# Nanobody substitutions against a Microbacteriaceae excisionase

The target is an excisionase family DNA binding protein from Microbacteriaceae.

Target sequence: MISTLEEARRSPVATLTLKEAGQILGINPRTVSGAIAAGEVPAVRFGRRVLIPRERFIAMLDGRTAVTR

Starting nanobody, numbered sequentially along the chain: QVQLVESGGGVVQPGRSLRLSCAASGSTSSIKVMGWYRQAPGKQRELVASISIIDSSTNYADSVKGRFTISRDNSKNTMYLQMNSLKPEDTAVYYCYAISLEELPDGTAYRDNYWGQGTQVTVSS

Structure prediction before any mutation:
């Protein structure tokens, strides 16, 4: 189970669970789901199913501005 | 399933106020956000205001900031939009919306979006 940002960077899996994102952020999964609904945490949809894309989540935490170099 | 019922729309003169209400019923325990969109004829639907059910934080479109206030009843899934200093530009159909997210055992969630039927607000002399 991923629980730190460094573990998330090394993960081969494309997504994070609500629990994993909560552990990284220091908040519970219910608060993560609220943040997803508010557009504060990145998510993608497959039908009704919602997933947290790992790379976008990491980018959010690395800074407010996405910088392409 | 969630049902959203709006009320409070109408015709008013510029500078006046209206208060919109939205009552949510049904399976409301997984609602995370409620808010208002509006759509004027020939324009795209735009966000007006939203409120988090989790922490009551709010977000407003720049065009309504300082004039409109979103709030909710702490004991109910009822949301309000107080619209002060109304302008002709505020004329639109106003839609209540809600976003639900239900956590699943596998660590993902189901998301559903719900919309009310809309209520007309007309600001005219």
């Amino acid at each position: 189970m991923i629980s730190t940002l460094e573990e998330a960077r090394r993960s081969p899996v494309a997504t994070l669970t609500l629990k994993e994102a909560g552990q990284i952020l220091g908040i519970n999964p219910r608060t993560v789901s609220g943040a997803i609904a508010a557009g504060e945490v990145p998510a993608v949809r497959f039908g009704r199913r919602v997933l947290i894309p790992r790379e976008r989540f990491i980018a959010m935490l690395d800074g407010r501005t996405a910088v392409t170099r | 399933q969630v049902q959203l019922v709006e009320s409070g729309g109408g015709v008013v003169q510029p500078g006046r106020s209206l208060r919109l209400s939205c009552a949510a019923s049904g399976s409301t325990s997984s609602i995370k956000v409620m808010g208002w969109y509006r759509q004027a004829p020939g324009k795209q639907r735009e966000l007006v205001a939203s409120i988090s059910i989790i922490d009551s934080s709010t977000n407003y479109a720049d065009s309504v900031k300082g004039r409109f206030t979103i709030s909710r009843d702490n004991s109910k899934n009822t949301m309000y939009l107080q619209m002060n200093s109304l302008k002709p530009e505020d004329t639109a159909v106003y839609y209540c919306y809600a976003i639900s997210l239900e956590e699943l055992p596998d660590g993902t969630a189901y998301r559903d979006n719900y919309w009310g039927q809309g209520t007309q607000v007309t600001v005219s002399s």

All structures and changes in binding described here come from computational prediction, not from measurement.

## Round 1

Val33Ser, Leu101Phe and Ala109Val together are expected to reduce affinity sharply. In the parent, CDR1's Val33 rests against the target's helical Ala37 and Ala38. In CDR3, Leu101 lies across target Ser33, Ile36, Ala37 and Val50, while Ala109 makes a backbone hydrogen bond with Val50. Lost hydrophobic contact or added bulk could be responsible, but the variant cannot be placed reliably on the target. The parent stays.

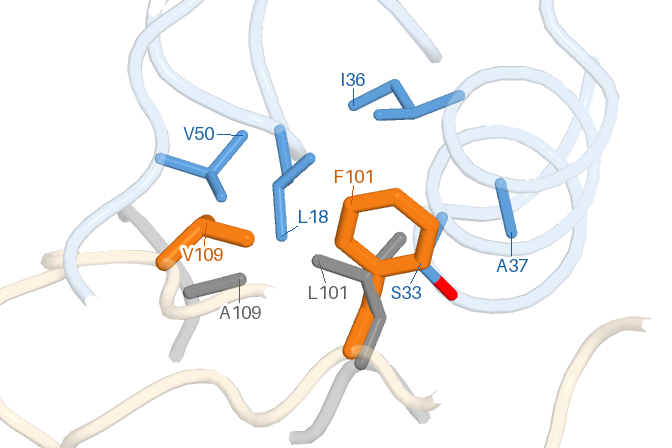
Leu101Phe and Ala109Val overlaid on the parent's pose near target Leu18, Ile36, Ala37 and Val50, with old side chains gray, new ones orange and target residues blue. In every panel, a dashed line is a polar contact in that particular model; the description keeps to bonds found in a majority of the models.

## Round 2

With Ile99Lys and Leu104Ile, the nanobody is a much poorer predicted binder. The parent's Ile99 touches target Ala37, and its Leu104 leans on target Arg49. A charged lysine may suit the alanine surface poorly, though without a dependable pose the two CDR3 substitutions cannot be judged separately. Neither is kept.

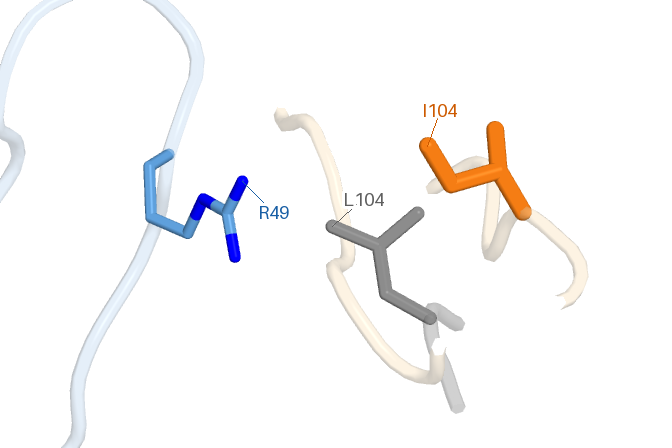
Leu104Ile beside target Arg49, with the variant superimposed on the parent's pose.

## Round 3

Val33Ile and Leu101Trp are predicted to destabilize the complex severely. Both stay hydrophobic but enlarge side chains that already reach the target helix around Ala37. Crowding is a plausible cause, although the binding geometry is too uncertain to show it. The starting design remains the parent.

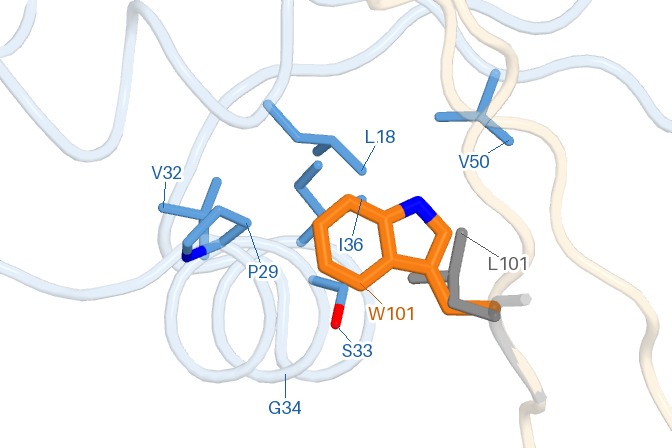
Leu101Trp overlaid on the parent's pose among target Leu18, Pro29, Ser33, Ile36 and Val50.

## Round 4

With Leu101Ile, Tyr110Glu and Asn113Asp in CDR3, the modelled interface improves. Ile101 keeps the contacts with target Ser33, Ile36 and Ala37 but gives up Val50. Where Tyr110 lay against target Arg48 and Arg49, Glu110 forms a salt bridge with Arg48. Asn113 only grazed target Arg45, whereas Asp113 pairs with its charge.

Matching acids to this arginine-rich surface probably helps, even though the binder's Lys32 loses its hydrogen bond to target Ser33. The individual contributions are unresolved, and all three substitutions enter the new parent.

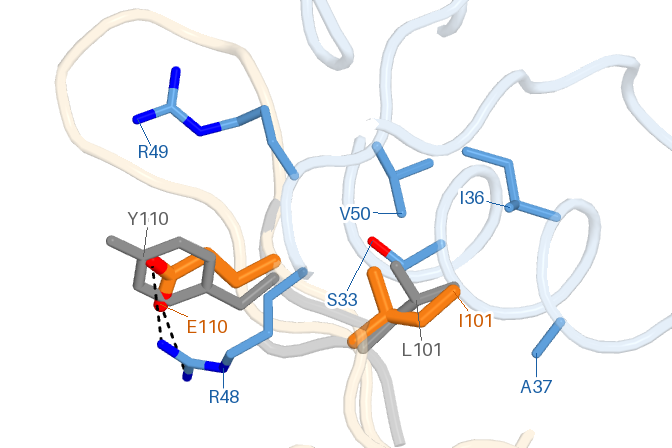
Leu101Ile and Tyr110Glu with target Ser33, Ile36, Ala37, Arg48 and Arg49.

## Round 5

Leu104Ile alone leaves predicted affinity essentially unchanged. Isoleucine leans on target Arg49 as leucine did, so either branching pattern seems acceptable. This points toward Ile99Lys as the problem in round 2, although the parent was different then. Leu104 is retained.

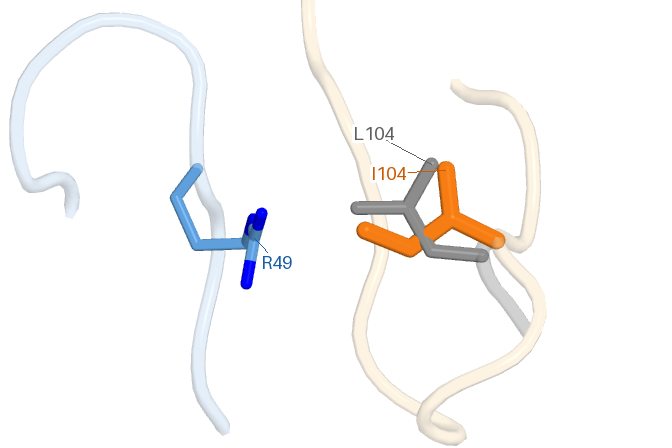
Leu104Ile next to target Arg49.

## Round 6

The variant carrying Gly107Ala and Asp112Asn is expected to be a much weaker binder. The parent's Gly107 makes a backbone hydrogen bond with target Leu18; alanine loses it and touches target Thr17 instead. Asn112 still reaches target Arg48, but a neutral hydrogen bond replaces the salt bridge. Either loss could matter, and recovery of the bond from binder Lys32 to target Ser33 does not compensate. Both are dropped.

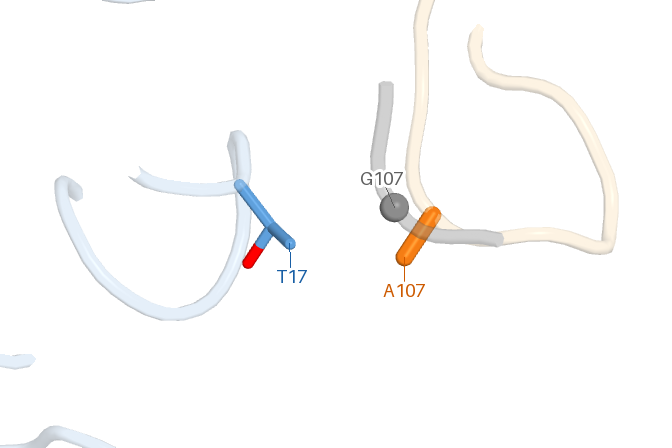
Gly107Ala beside target Thr17.

## Round 7

Ser57Arg is expected to enhance affinity. This CDR2 serine has no consistent contact with the target, while the longer, positively charged arginine reaches Glu40 in a target loop and forms a salt bridge. Since nothing else is substituted, the new charge pair is the likely source of the gain. Arg57 is carried forward.

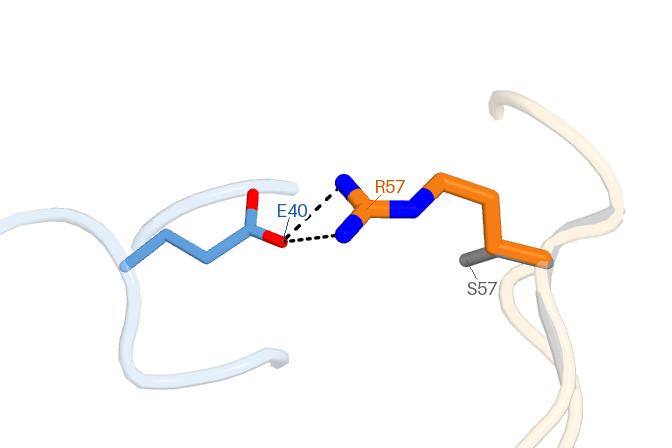
Ser57Arg with target Glu40.

## Round 8

Arg111Met yields a poorer predicted binder. The parent's Arg111 lies against target Arg45, putting like charges close together. Methionine removes that apparent conflict, keeps the hydrogen bonds that involve the backbone at target Arg45 and Arg48, and adds contact with target Val50. These contacts do not explain the decline. Arg111 stays.

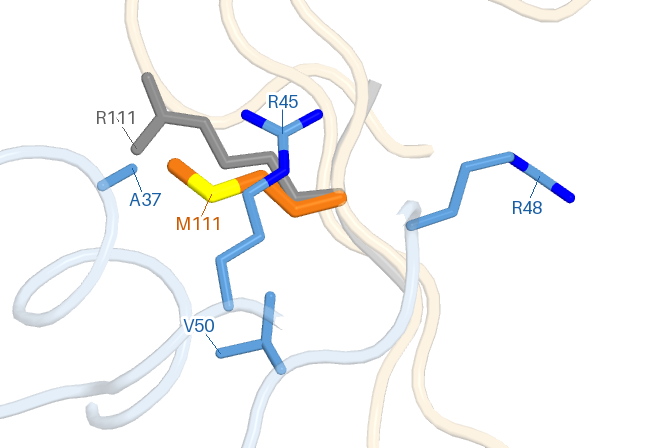
Arg111Met among target Ala37, Arg45, Arg48 and Val50.

## Round 9

After Ile101Gln and Arg111Trp, the modelled interface deteriorates badly. Glutamine brings a polar amide to the position facing target Ile36 and Ala37, and tryptophan puts a rigid ring system where flexible arginine lay along target Arg45. Either could be a poor fit, but no trustworthy arrangement of the complex emerges. The parent is unchanged.

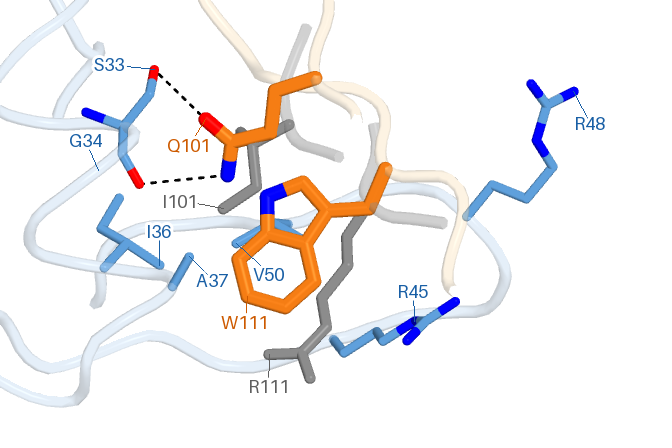
Arg111Trp and Ile101Gln near target Ile36, Ala37, Arg45, Arg48 and Val50.

## Round 10

Arg111Leu is predicted to destabilize the complex greatly. Leucine touches target Arg45 and Val50 and preserves the backbone pairing with Arg48, but loses the backbone hydrogen bond to Arg45 that methionine kept. Elsewhere, binder Ile54 loses contact with target Arg30, and binder Asp112 no longer nestles against Arg48.

With methionine also falling short, the position may prefer a long side chain with a polar tip, despite the nearby positive charge. Arginine is kept.

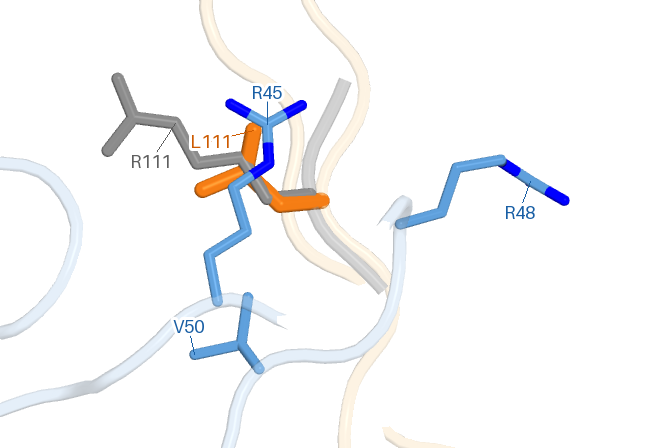
Arg111Leu with target Arg45, Arg48 and Val50.

## Round 11

Leu104Phe, Glu110Lys and Asp112Pro are expected to reduce affinity drastically. The nanobody adopts a different pose, in which Phe104 and Pro112 have no lasting target contact and Lys110 merely brushes target Glu40. The leucine contact with target Arg49 is gone, as are the salt bridges to target Arg48. Losing the acids around that arginine plausibly unseats CDR3, though proline may also distort the loop. None is adopted.

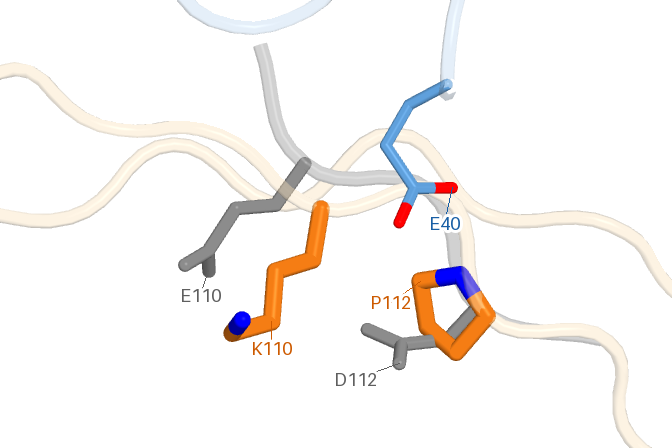
Glu110Lys and Asp112Pro with target Glu40, the parent being superimposed on the variant's pose.

## Round 12

Leu104Ser with Thr108Val gives a far poorer predicted binder. The small Ser104 hardly reaches target Arg49. The parent's Thr108 hydrogen-bonds to that arginine and touches target Leu51, whereas valine, similar in shape but lacking the hydroxyl, only rests against Arg49. Both substitutions seem to loosen the hold on the same strand residue, so the cost cannot be divided between them. The parent stands.

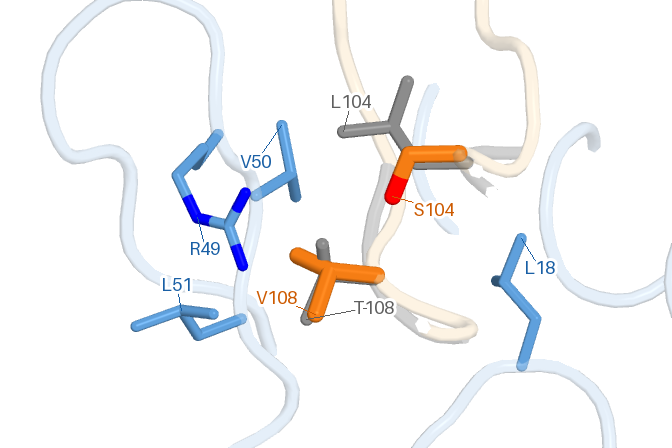
Thr108Val and Leu104Ser near target Leu18, Arg49, Val50 and Leu51.

## Round 13

Asp55Ser and Ala109Gly are predicted to stabilize the complex. Position 55 in CDR2 makes no regular target contact with either side chain. Gly109 keeps the backbone hydrogen bond to target Val50 but loses alanine's contact with Leu18, and binder Asp112 sits less snugly against target Arg48.

The contacts offer no clear reason for the gain. Glycine might let the backbone settle more easily along the target strand, but Ser55 could equally contribute indirectly. Both join the parent.

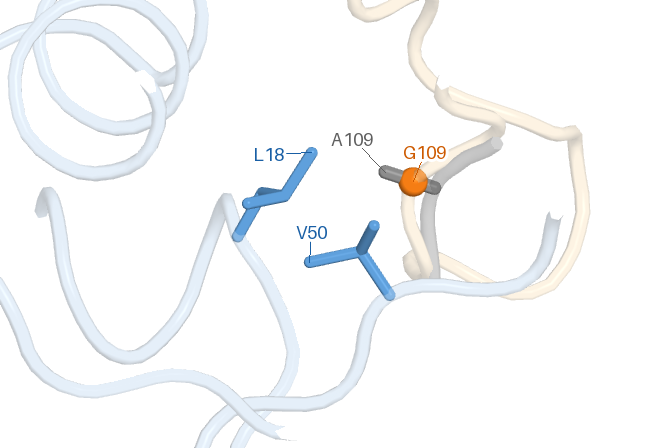
Ala109Gly with target Leu18 and Val50.

## Round 14

With Thr108Gly, Gly109Ala and Arg111Ile, the design is expected to be a far weaker binder. Gly108 forfeits the hydrogen bond to target Arg49 and the contact with Leu51, only skimming Leu18. Ala109 regains its contact with target Leu18. Ile111 touches target Arg45, Arg48 and Val50, and the backbone pairing at both 109 and 111 survives. The result agrees with earlier losses on replacing Thr108 or Arg111, without isolating either. All three are discarded.

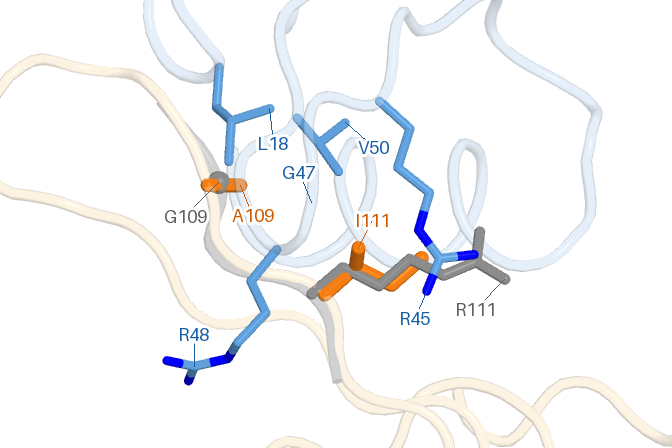
Arg111Ile and Gly109Ala beside target Leu18, Arg45, Arg48 and Val50.

## Round 15

Lys32Leu, Ser50Trp and Ile54Gly make the modelled interface deteriorate sharply. In this parent, CDR1's Lys32 hydrogen-bonds to target Ser33 and lies along Gly34 and Ala37; a leucine side chain cannot form that bond. In CDR2, Ile54 lightly touches target Arg30, Thr31 and Gly34, while Ser50 has no persistent target contact. The variant's placement is too uncertain to identify the cause, and the parent is retained.

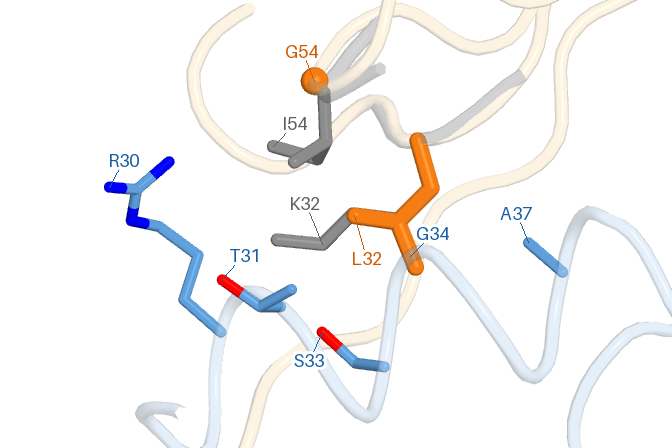
Lys32Leu and Ile54Gly overlaid on the parent's pose near target Arg30, Ser33, Gly34 and Ala37.

## Round 16

Ile54Phe, Glu103Arg and Leu104Phe are expected to reduce affinity by a wide margin. Phe54 loses isoleucine's faint contact with the target helix. Arg103 keeps the contact with target Leu18 and adds Pro29, and Phe104 still meets target Arg49. So little contact is lost that the size of the decline is hard to explain, although reversing an acidic residue near a basic surface may contribute. The set is not kept.

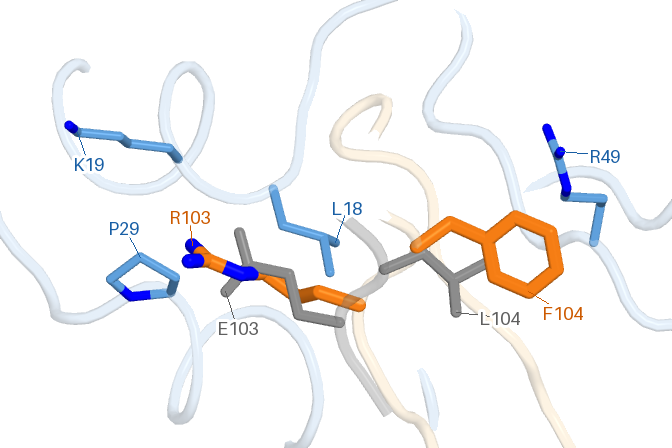
Glu103Arg and Leu104Phe with target Leu18, Lys19, Pro29 and Arg49.

## Round 17

Lys32Ser, Val33Leu and Glu103Phe together are predicted to destabilize the complex strongly. The binder's Ser32 retains a hydrogen bond to target Ser33 but lacks lysine's long carbon chain against the helix. Leu33 still touches target Ala37 and Ala38, and Phe103 spreads over target Leu18, Lys19 and Pro29. Binder Ser29 also gains a backbone hydrogen bond to target Arg30.

The added contacts do not rescue the variant. Losing the lysine chain or the acid at 103 may outweigh them, and the parent stays.

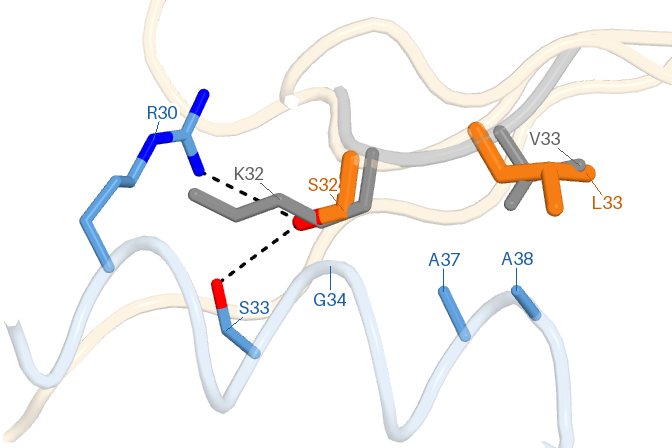
Lys32Ser and Val33Leu with target Arg30, Ser33, Gly34, Ala37 and Ala38.

## Round 18

Asp106Leu and Gly107Asn produce a much poorer predicted binder. Leucine cannot replace the salt bridge from Asp106 to target Arg49, and asparagine may disturb the turn that lets Gly107 bond to the backbone of target Leu18. With no reliable pose for the variant, both explanations remain tentative. Neither substitution is carried forward.

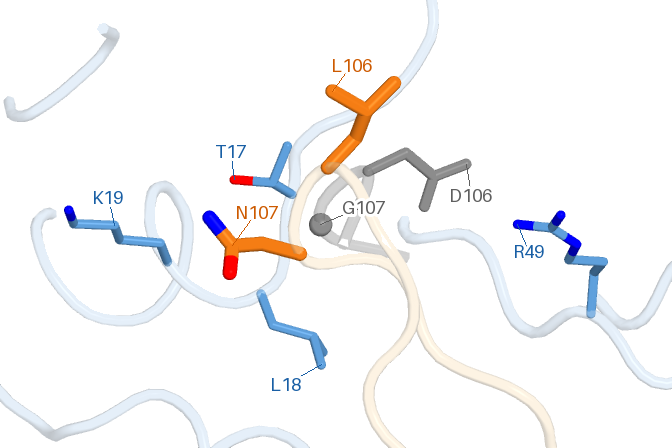
Gly107Asn and Asp106Leu overlaid on the parent's pose near target Thr17, Leu18, Lys19 and Arg49.

## The resulting design

The best design is the parent from round 13, carrying Asp55Ser, Ser57Arg, Leu101Ile, Ala109Gly, Tyr110Glu and Asn113Asp. It is expected to be a much stronger binder than the starting nanobody, though confidence in its modelled interface is only moderate.

Final sequence: QVQLVESGGGVVQPGRSLRLSCAASGSTSSIKVMGWYRQAPGKQRELVASISIISSRTNYADSVKGRFTISRDNSKNTMYLQMNSLKPEDTAVYYCYAISIEELPDGTGERDDYWGQGTQVTVSS

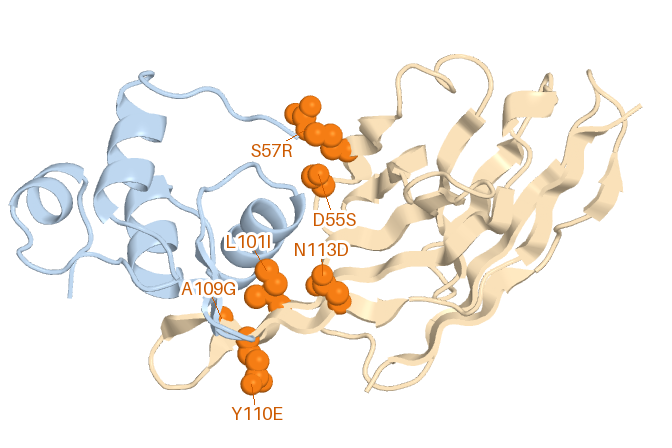
The whole final complex, with the target pale blue, the binder pale orange and side chains that differ from the start as orange spheres.

## What this target wants from a binder

The predictions favor an acidic CDR3 laid along the target's arginine-rich surface. Binder Asp106 pairs with target Arg49, Glu110 and Asp112 with Arg48, and Asp113 with Arg45. Thr108 offers a hydroxyl to Arg49, and either leucine or isoleucine at 104 can lean on it. From CDR2, Arg57 supplies the positive partner for target Glu40.

Backbone hydrogen bonds run from binder Gly107, Gly109 and Arg111 to target Leu18, Val50 and Arg48, respectively. The predictions favor keeping those glycines, though neither was tested alone, and keeping arginine at 111, where hydrophobic replacements fare worse even in isolation.

Against the target helix spanning Ser33 to Ala38, the favored design uses modest aliphatic side chains, Val33, Ile99 and Ile101, together with the long chain of Lys32. Variants that put aromatic bulk or polar groups at those aliphatic positions, or that remove CDR3's acids, are all much poorer predicted binders. Those substitutions came in combinations, so they mark changes to approach cautiously rather than individually established penalties.